Side-chain changes in a minibinder designed against methylmalonyl-CoA epimerase

The target was methylmalonyl-CoA epimerase from Corynebacterium.

Target sequence: MSNDVSGIEIPHEYVTCLDHVGIAVPDLDEAIEHYRSVYGWVCHHVEKNEEQGVAEAMIGPKNISEKEGMIQLLAPLSPDSTIGKFLDKKGPGIQQMCLRVNNLDALTEHIKAQGMRVLYPEAKIGTGGARINFVHPKDAGGVLLELTEPKK

Starting binder sequence: MSEEEDEEEEEEEEEEEDEDMFIDTLVSSLKFSKLSPEEKLKQMVYVVKQLGLELSDEDKEALLFALENGDDWEFVLEEIIERKRRERRRR

Backbone model:
Amino acid sequence: MSNDVSGIEIPHEYVTCLDHVGIAVPDLDEAIEHYRSVYGWVCHHVEKNEEQGVAEAMIGPKNISEKEGMIQLLAPLSPDSTIGKFLDKKGPGIQQMCLRVNNLDALTEHIKAQGMRVLYPEAKIGTGGARINFVHPKDAGGVLLELTEPKK
Amino acid sequence: MSEEEDEEEEEEEEEEEDEDMFIDTLVSSLKFSKLSPEEKLKQMVYVVKQLGLELSDEDKEALLFALENGDDWEFVLEEIIERKRRERRRR
């Protein structure tokens, strides 16, 4: 039986899907080619942010839908970048996980009420006008958790 | 050195690594924001408190001065955090 959410009322249905999993890698092109050659995934977007010293690639199946999450590959352009520091301390691996949400303010207040730590007391405007916040890794199962509310 | 002491050191290192992830995220956010020096300080105070550390009045003055003058506030914050960590380790 499929998960029929139409007949289920779930309190706090603020999370709509997994938006992405961010993976720190030493070399972006090698990681892109690995996923392509082994799993047949394609690169949907590549971006370099020279100010932050990070390059990223959003990868997933060729026919991915808007409701399906991607892998965000993150490579350092400089060793002092956030990704460079992550690689130095923890090596390659999952650097963050991002949940897509439809009401970040309400979810953030619920998270705070649980005694969990958020990075911003109020949501911040991120890339593309999306609203974002982060949850401390110890409060999120050991992984830095991003919450993103897309611009409507 | 006993196994118990080695385990405590590893737990402290893991805690500081998790703190570093949070702090690095904050620093990146503030570095490229258009927030005022006072708003940036307010966010630093909030996040540092979330980590169980606390900026003294002297720490806040040093950070605000660096922010207002375009100085290396990231280095100032790093020095403050490391001092707080050394103080925590002594207890």

All structures and binding effects described here were predicted by computation, and none was measured.

The first trial, D20->L/Q43->N/Q50->A, was predicted to be very harmful. In the starting binder, D20 of the first helix formed a salt bridge with the target's K89. On the second helix, Q43 grazed the target's Y120 and K124, and Q50 rested against its R117. Leucine cannot pair with a charge and alanine has little reach, so either may have removed a useful contact. The variant could not be placed reliably on the target, however, and its own contacts remained unknown.

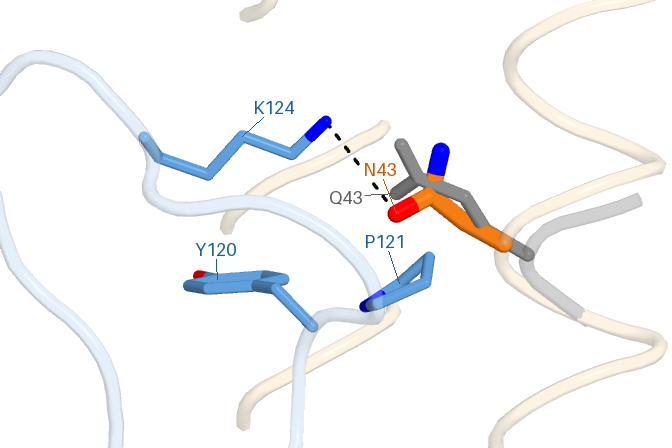
The binder's Q43->N is shown near Y120, P121 and K124, with the old side chain in gray, the new one in orange and target residues in blue. Throughout, dashed lines are the polar contacts of just the one model drawn; the discussion ignores those that don't recur across predictions.

In the second trial, M21->Q/T25->F/S29->F greatly reduced predicted binding, again leaving no dependable model of the complex. All three sites lay on the first helix. M21 had nestled against the target's F86, K90 and P137, T25 had met its L119 and F134, and S29 had hydrogen-bonded to its Y120. A polar amide may have suited the largely hydrophobic surroundings of position 21 poorly, while the phenylalanines added bulk and removed hydroxyl groups.

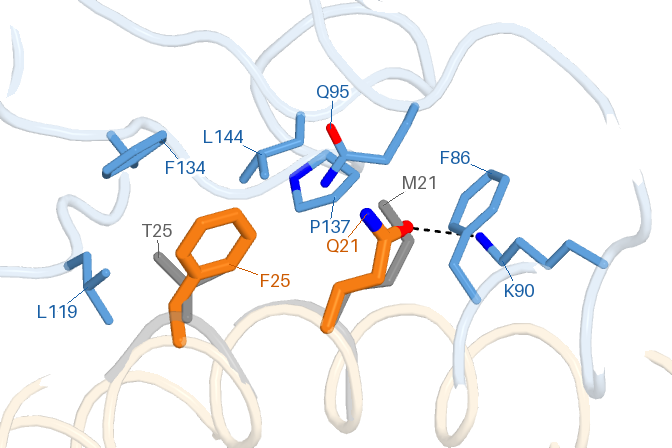
T25->F and M21->Q are shown with target residues including F86, L119, F134 and P137.

The third trial, F22->H/S28->M/Q50->M, was also predicted to do great harm, and its binding mode was uncertain. The binder's F22 had occupied a mostly hydrophobic patch formed by the target's V118, L119, F134, V135, H136 and L144. Burying the more polar histidine there could be costly. Yet the mutations also replaced S28, which hydrogen-bonded to the target's Q52, and Q50, so none could be singled out.

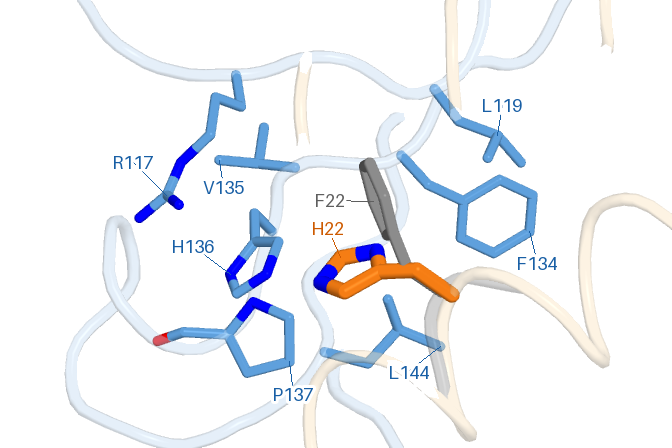
F22->H is shown near the target's L119, F134, H136 and L144, with the variant laid onto the earlier design's pose.

The fourth trial, F32->V, improved predicted binding and gave a new lead. Both the old ring and the new valine, on the first helix, lay against the target's loop residues E51 and Q52. The unchanged partners did not explain the gain, although a compact side chain may have fitted this polar loop more easily.

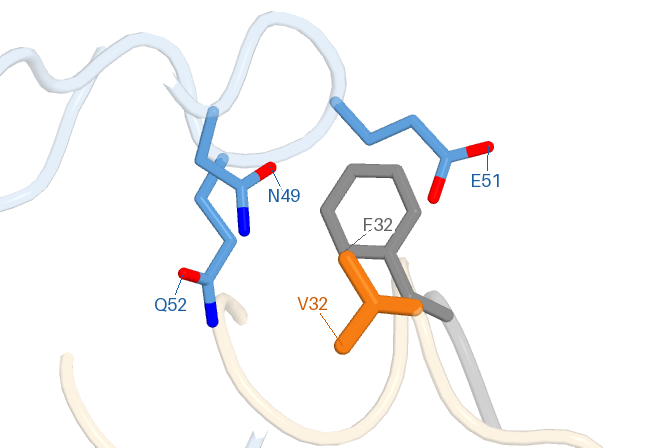
F32->V is shown beside the target's N49, E51 and Q52.

In the fifth trial, Y46->H was predicted to be harmful relative to the current lead. The tyrosine, on the second helix, had leaned against the target's V118 and P121. Histidine kept the P121 contact but exchanged packing on V118 for a hydrogen bond to its backbone. That bond apparently offered no advantage over the larger ring.

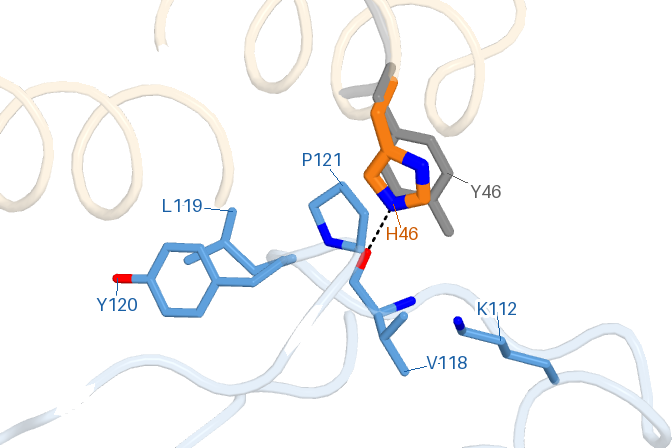
Y46->H is shown with the target's V118, L119, Y120 and P121.

Predicted binding improved in the sixth trial, T25->Q/S29->D/E68->K, and all three mutations were carried forward. Q25 lay against the target's L119 and F134, as threonine had. D29 preserved the hydrogen bond to the target's Y120 and also packed against it, plausibly because a carboxylate is a good partner for a tyrosine hydroxyl. Position 68, on the third helix, had no stable target contact before or after. Elsewhere, the binder's Q43 settled against Y120, while its D18 stopped packing against the target's K138. Closer engagement of Y120 may have helped, but no mutation was tested alone.

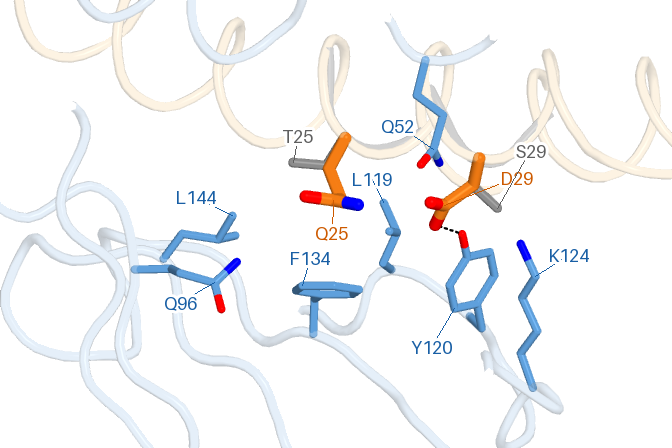
T25->Q and S29->D are shown with target residues including L119, Y120 and F134.

The seventh trial, Q25->T/V32->T/Y46->H, was predicted to be far more weakly binding than the current lead. The threonines retained their predecessors' partners, and T32 added a hydrogen bond to the target's Q52. H46 again bonded to the backbone of V118 while touching Y120 and P121. Meanwhile, the binder's S28 and Q50 lost their hydrogen bonds to Q52 and the V118 backbone, respectively, so the new bonds may merely have displaced existing ones. Added packing of the binder's D18 on K138 and D29 on K124 did not offset the loss.

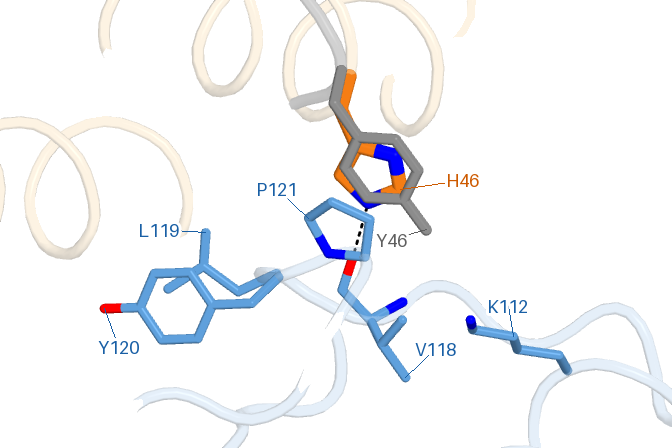
Y46->H is shown near the target's K112, V118, Y120 and P121.

A large reduction in predicted binding followed S28->E/K31->I/V32->A in the eighth trial. Glutamate gave up serine's side-chain hydrogen bond to the target's Q52 but kept the backbone one, packed against Q52 and T82, and hydrogen-bonded to T82. I31 met the target's E51, which lysine had only brushed. A32 lost contact with E51, and the binder's Q50 lost its bond to the V118 backbone. Placing more negative charge near E51 while removing a lysine may have been unfavorable, as may the added bulk at position 28.

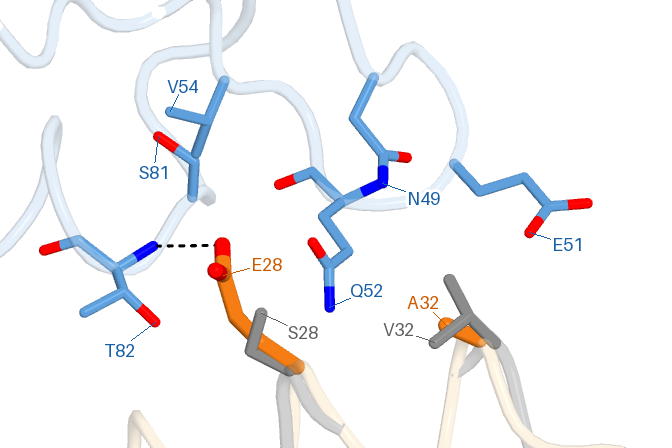
S28->E and V32->A are shown with target residues including E51, Q52 and T82.

In the ninth trial, L26->T/S28->F/K31->R was predicted to be strongly harmful. Binder positions 26 and 31 made only glancing contacts before and after. F28 pressed against the target's Q52 and T82, losing serine's side-chain hydrogen bond. One turn away, the binder's D24 lost its backbone hydrogen bond to T82 and its salt bridge with K85, which suggested that the ring had nudged the helix away. On the second helix, Q43 and Y46 gained bonds to the target's backbone at L119 and V118, evidently without compensating.

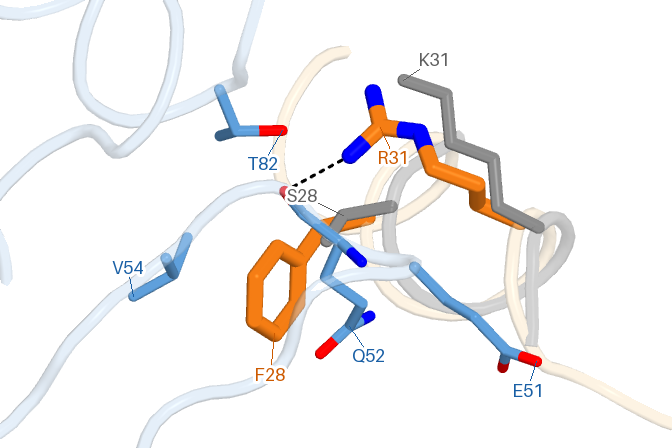
S28->F and K31->R are shown with the target's E51, Q52, V54 and T82.

The tenth trial applied Y46->H alone to the current lead, and predicted binding was reduced. Histidine kept tyrosine's contacts with the target's Y120 and P121 and bonded to the V118 backbone, while the binder's D18 and D29 gained packing on K138 and K124. These contacts did not account for the decline.

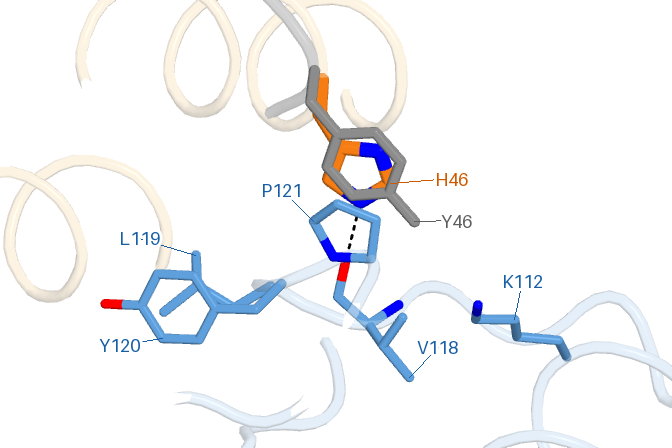
Y46->H is shown alongside the target's V118, Y120 and P121.

The eleventh trial, S28->G/Q43->N/V47->A, was predicted to be helpful and became the lead. Each mutation shortened a side chain. G28 retained only the backbone hydrogen bond to the target's Q52, N43 stayed against its Y120, and A47 largely withdrew from its L119. The binder's L26 gained contact with Y120, while Q50 left R117. Less bulk may have let the helices sit closer, consistent with the poor results of every variant carrying a large residue at position 28. Q43->N had also appeared in the first trial, so it was evidently tolerable in at least one setting.

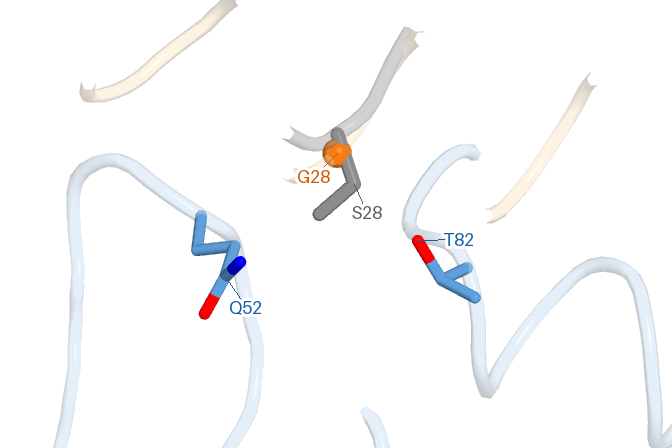
S28->G is shown with the target's Q52 and T82.

In the twelfth trial, D18->G/D20->F/L26->A sharply reduced predicted binding. The two aspartates had formed salt bridges with the target's K138 and K89, respectively. G18 only skimmed the target's P137, F20 found no lasting partner, and A26 kept L119 but lost Y120. The binder's D24 also lost packing on K85 and a salt bridge with K89, although Q50 returned to R117. As in the first trial, a hydrophobic residue at position 20 accompanied a large decline, suggesting that pairing with K89 mattered.

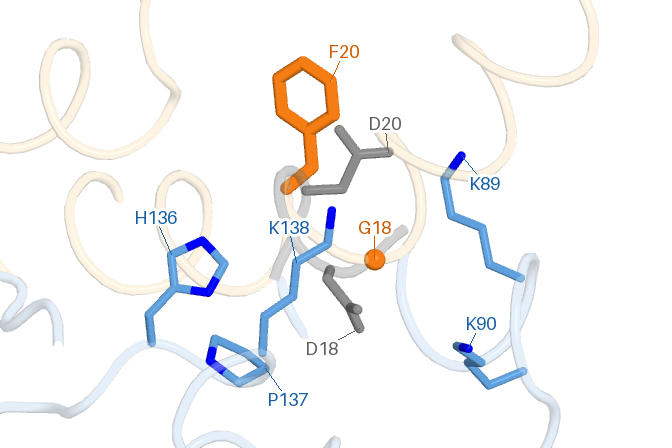
D18->G and D20->F are shown with target residues including K89, P137 and K138.

M21->I, in the thirteenth trial, improved predicted binding and was retained. Isoleucine kept methionine's contacts with the target's F86 and P137 and also reached L144. The binder's Q50 regained R117, whereas F22 lost its contacts with F134, V135 and L144. A branched, less flexible hydrophobic side chain may have filled this site better, even though its neighbor gave up some packing.

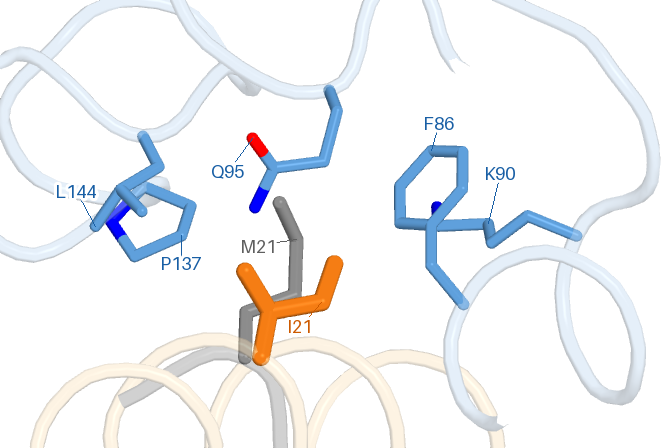
M21->I is shown among target residues including F86, P137 and L144.

In the fourteenth trial, Y46->H was predicted to be harmless but brought no gain, and the current lead was kept. Tyrosine had spanned the target's loop from V118 to P121. Histidine packed only against Y120 and P121, and bonded to the V118 backbone as the binder's Q50 lost its bond there. This resembled an exchange of donors, although the contacts did not show why it cost less than in earlier leads.

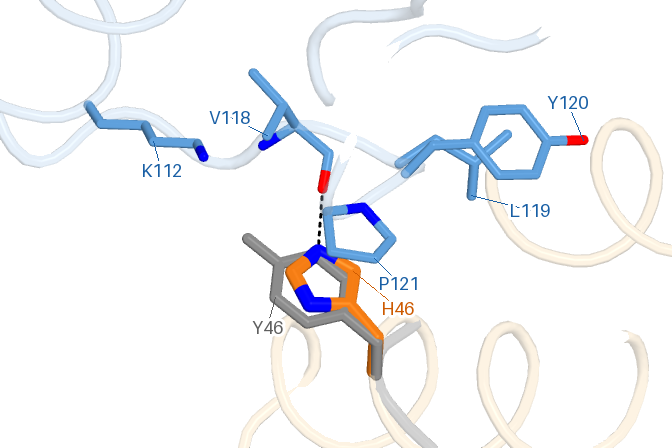
Y46->H is shown against the target's loop from V118 to P121.

Predicted binding was essentially unchanged by D18->Y in the fifteenth trial, and the mutation was not adopted. Tyrosine kept the packing against the target's P137 and K138 and added G142, but could not form aspartate's salt bridge with K138. The binder's E15 took up that pairing, which may explain the tolerance.

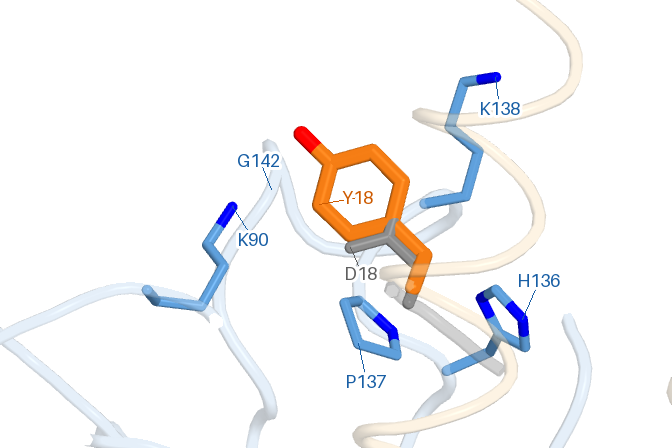
D18->Y is shown near the target's P137, K138 and G142.

The best design was therefore that of the thirteenth trial, carrying M21->I/T25->Q/S28->G/S29->D/F32->V/Q43->N/V47->A/E68->K. Its predicted binding was greatly improved over the start, and its interface was modelled with confidence.

Final binder sequence: MSEEEDEEEEEEEEEEEDEDIFIDQLVGDLKVSKLSPEEKLKNMVYAVKQLGLELSDEDKEALLFALKNGDDWEFVLEEIIERKRRERRRR

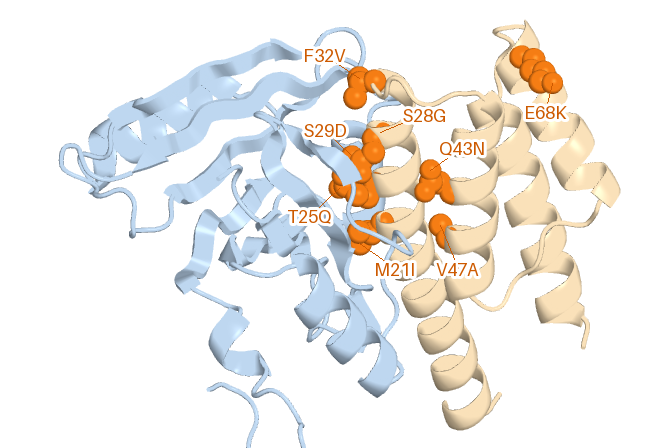
The final complex is shown with the target in pale blue, the binder in pale orange and the side chains that differ from the start as orange spheres.

Overall, the predictions favored a hydrophobic center on the binder's first helix, with I21 against the target's F86, P137 and L144, and F22 against its V118, L119 and H136. Beside it, the binder's Q25 covered L119, F134 and L144, while L26, N43 and the hydrogen-bonding D29 surrounded Y120. Acidic residues at binder positions 14, 17, 18, 20 and 24 met the target's K85, K89, K90 and K138, although position 18 also tolerated tyrosine. Near the target's E51 and Q52, compact residues were preferred, namely G28 and V32. On the second helix, Y46 and Q50 engaged the loop from R117 to P121, and histidine at position 46 never did better than tyrosine despite its added hydrogen bond. The predictions also argued against bulk at position 28, polar residues at 21 or 22, and loss of the acid at 20, though these cautions rested on combined mutations.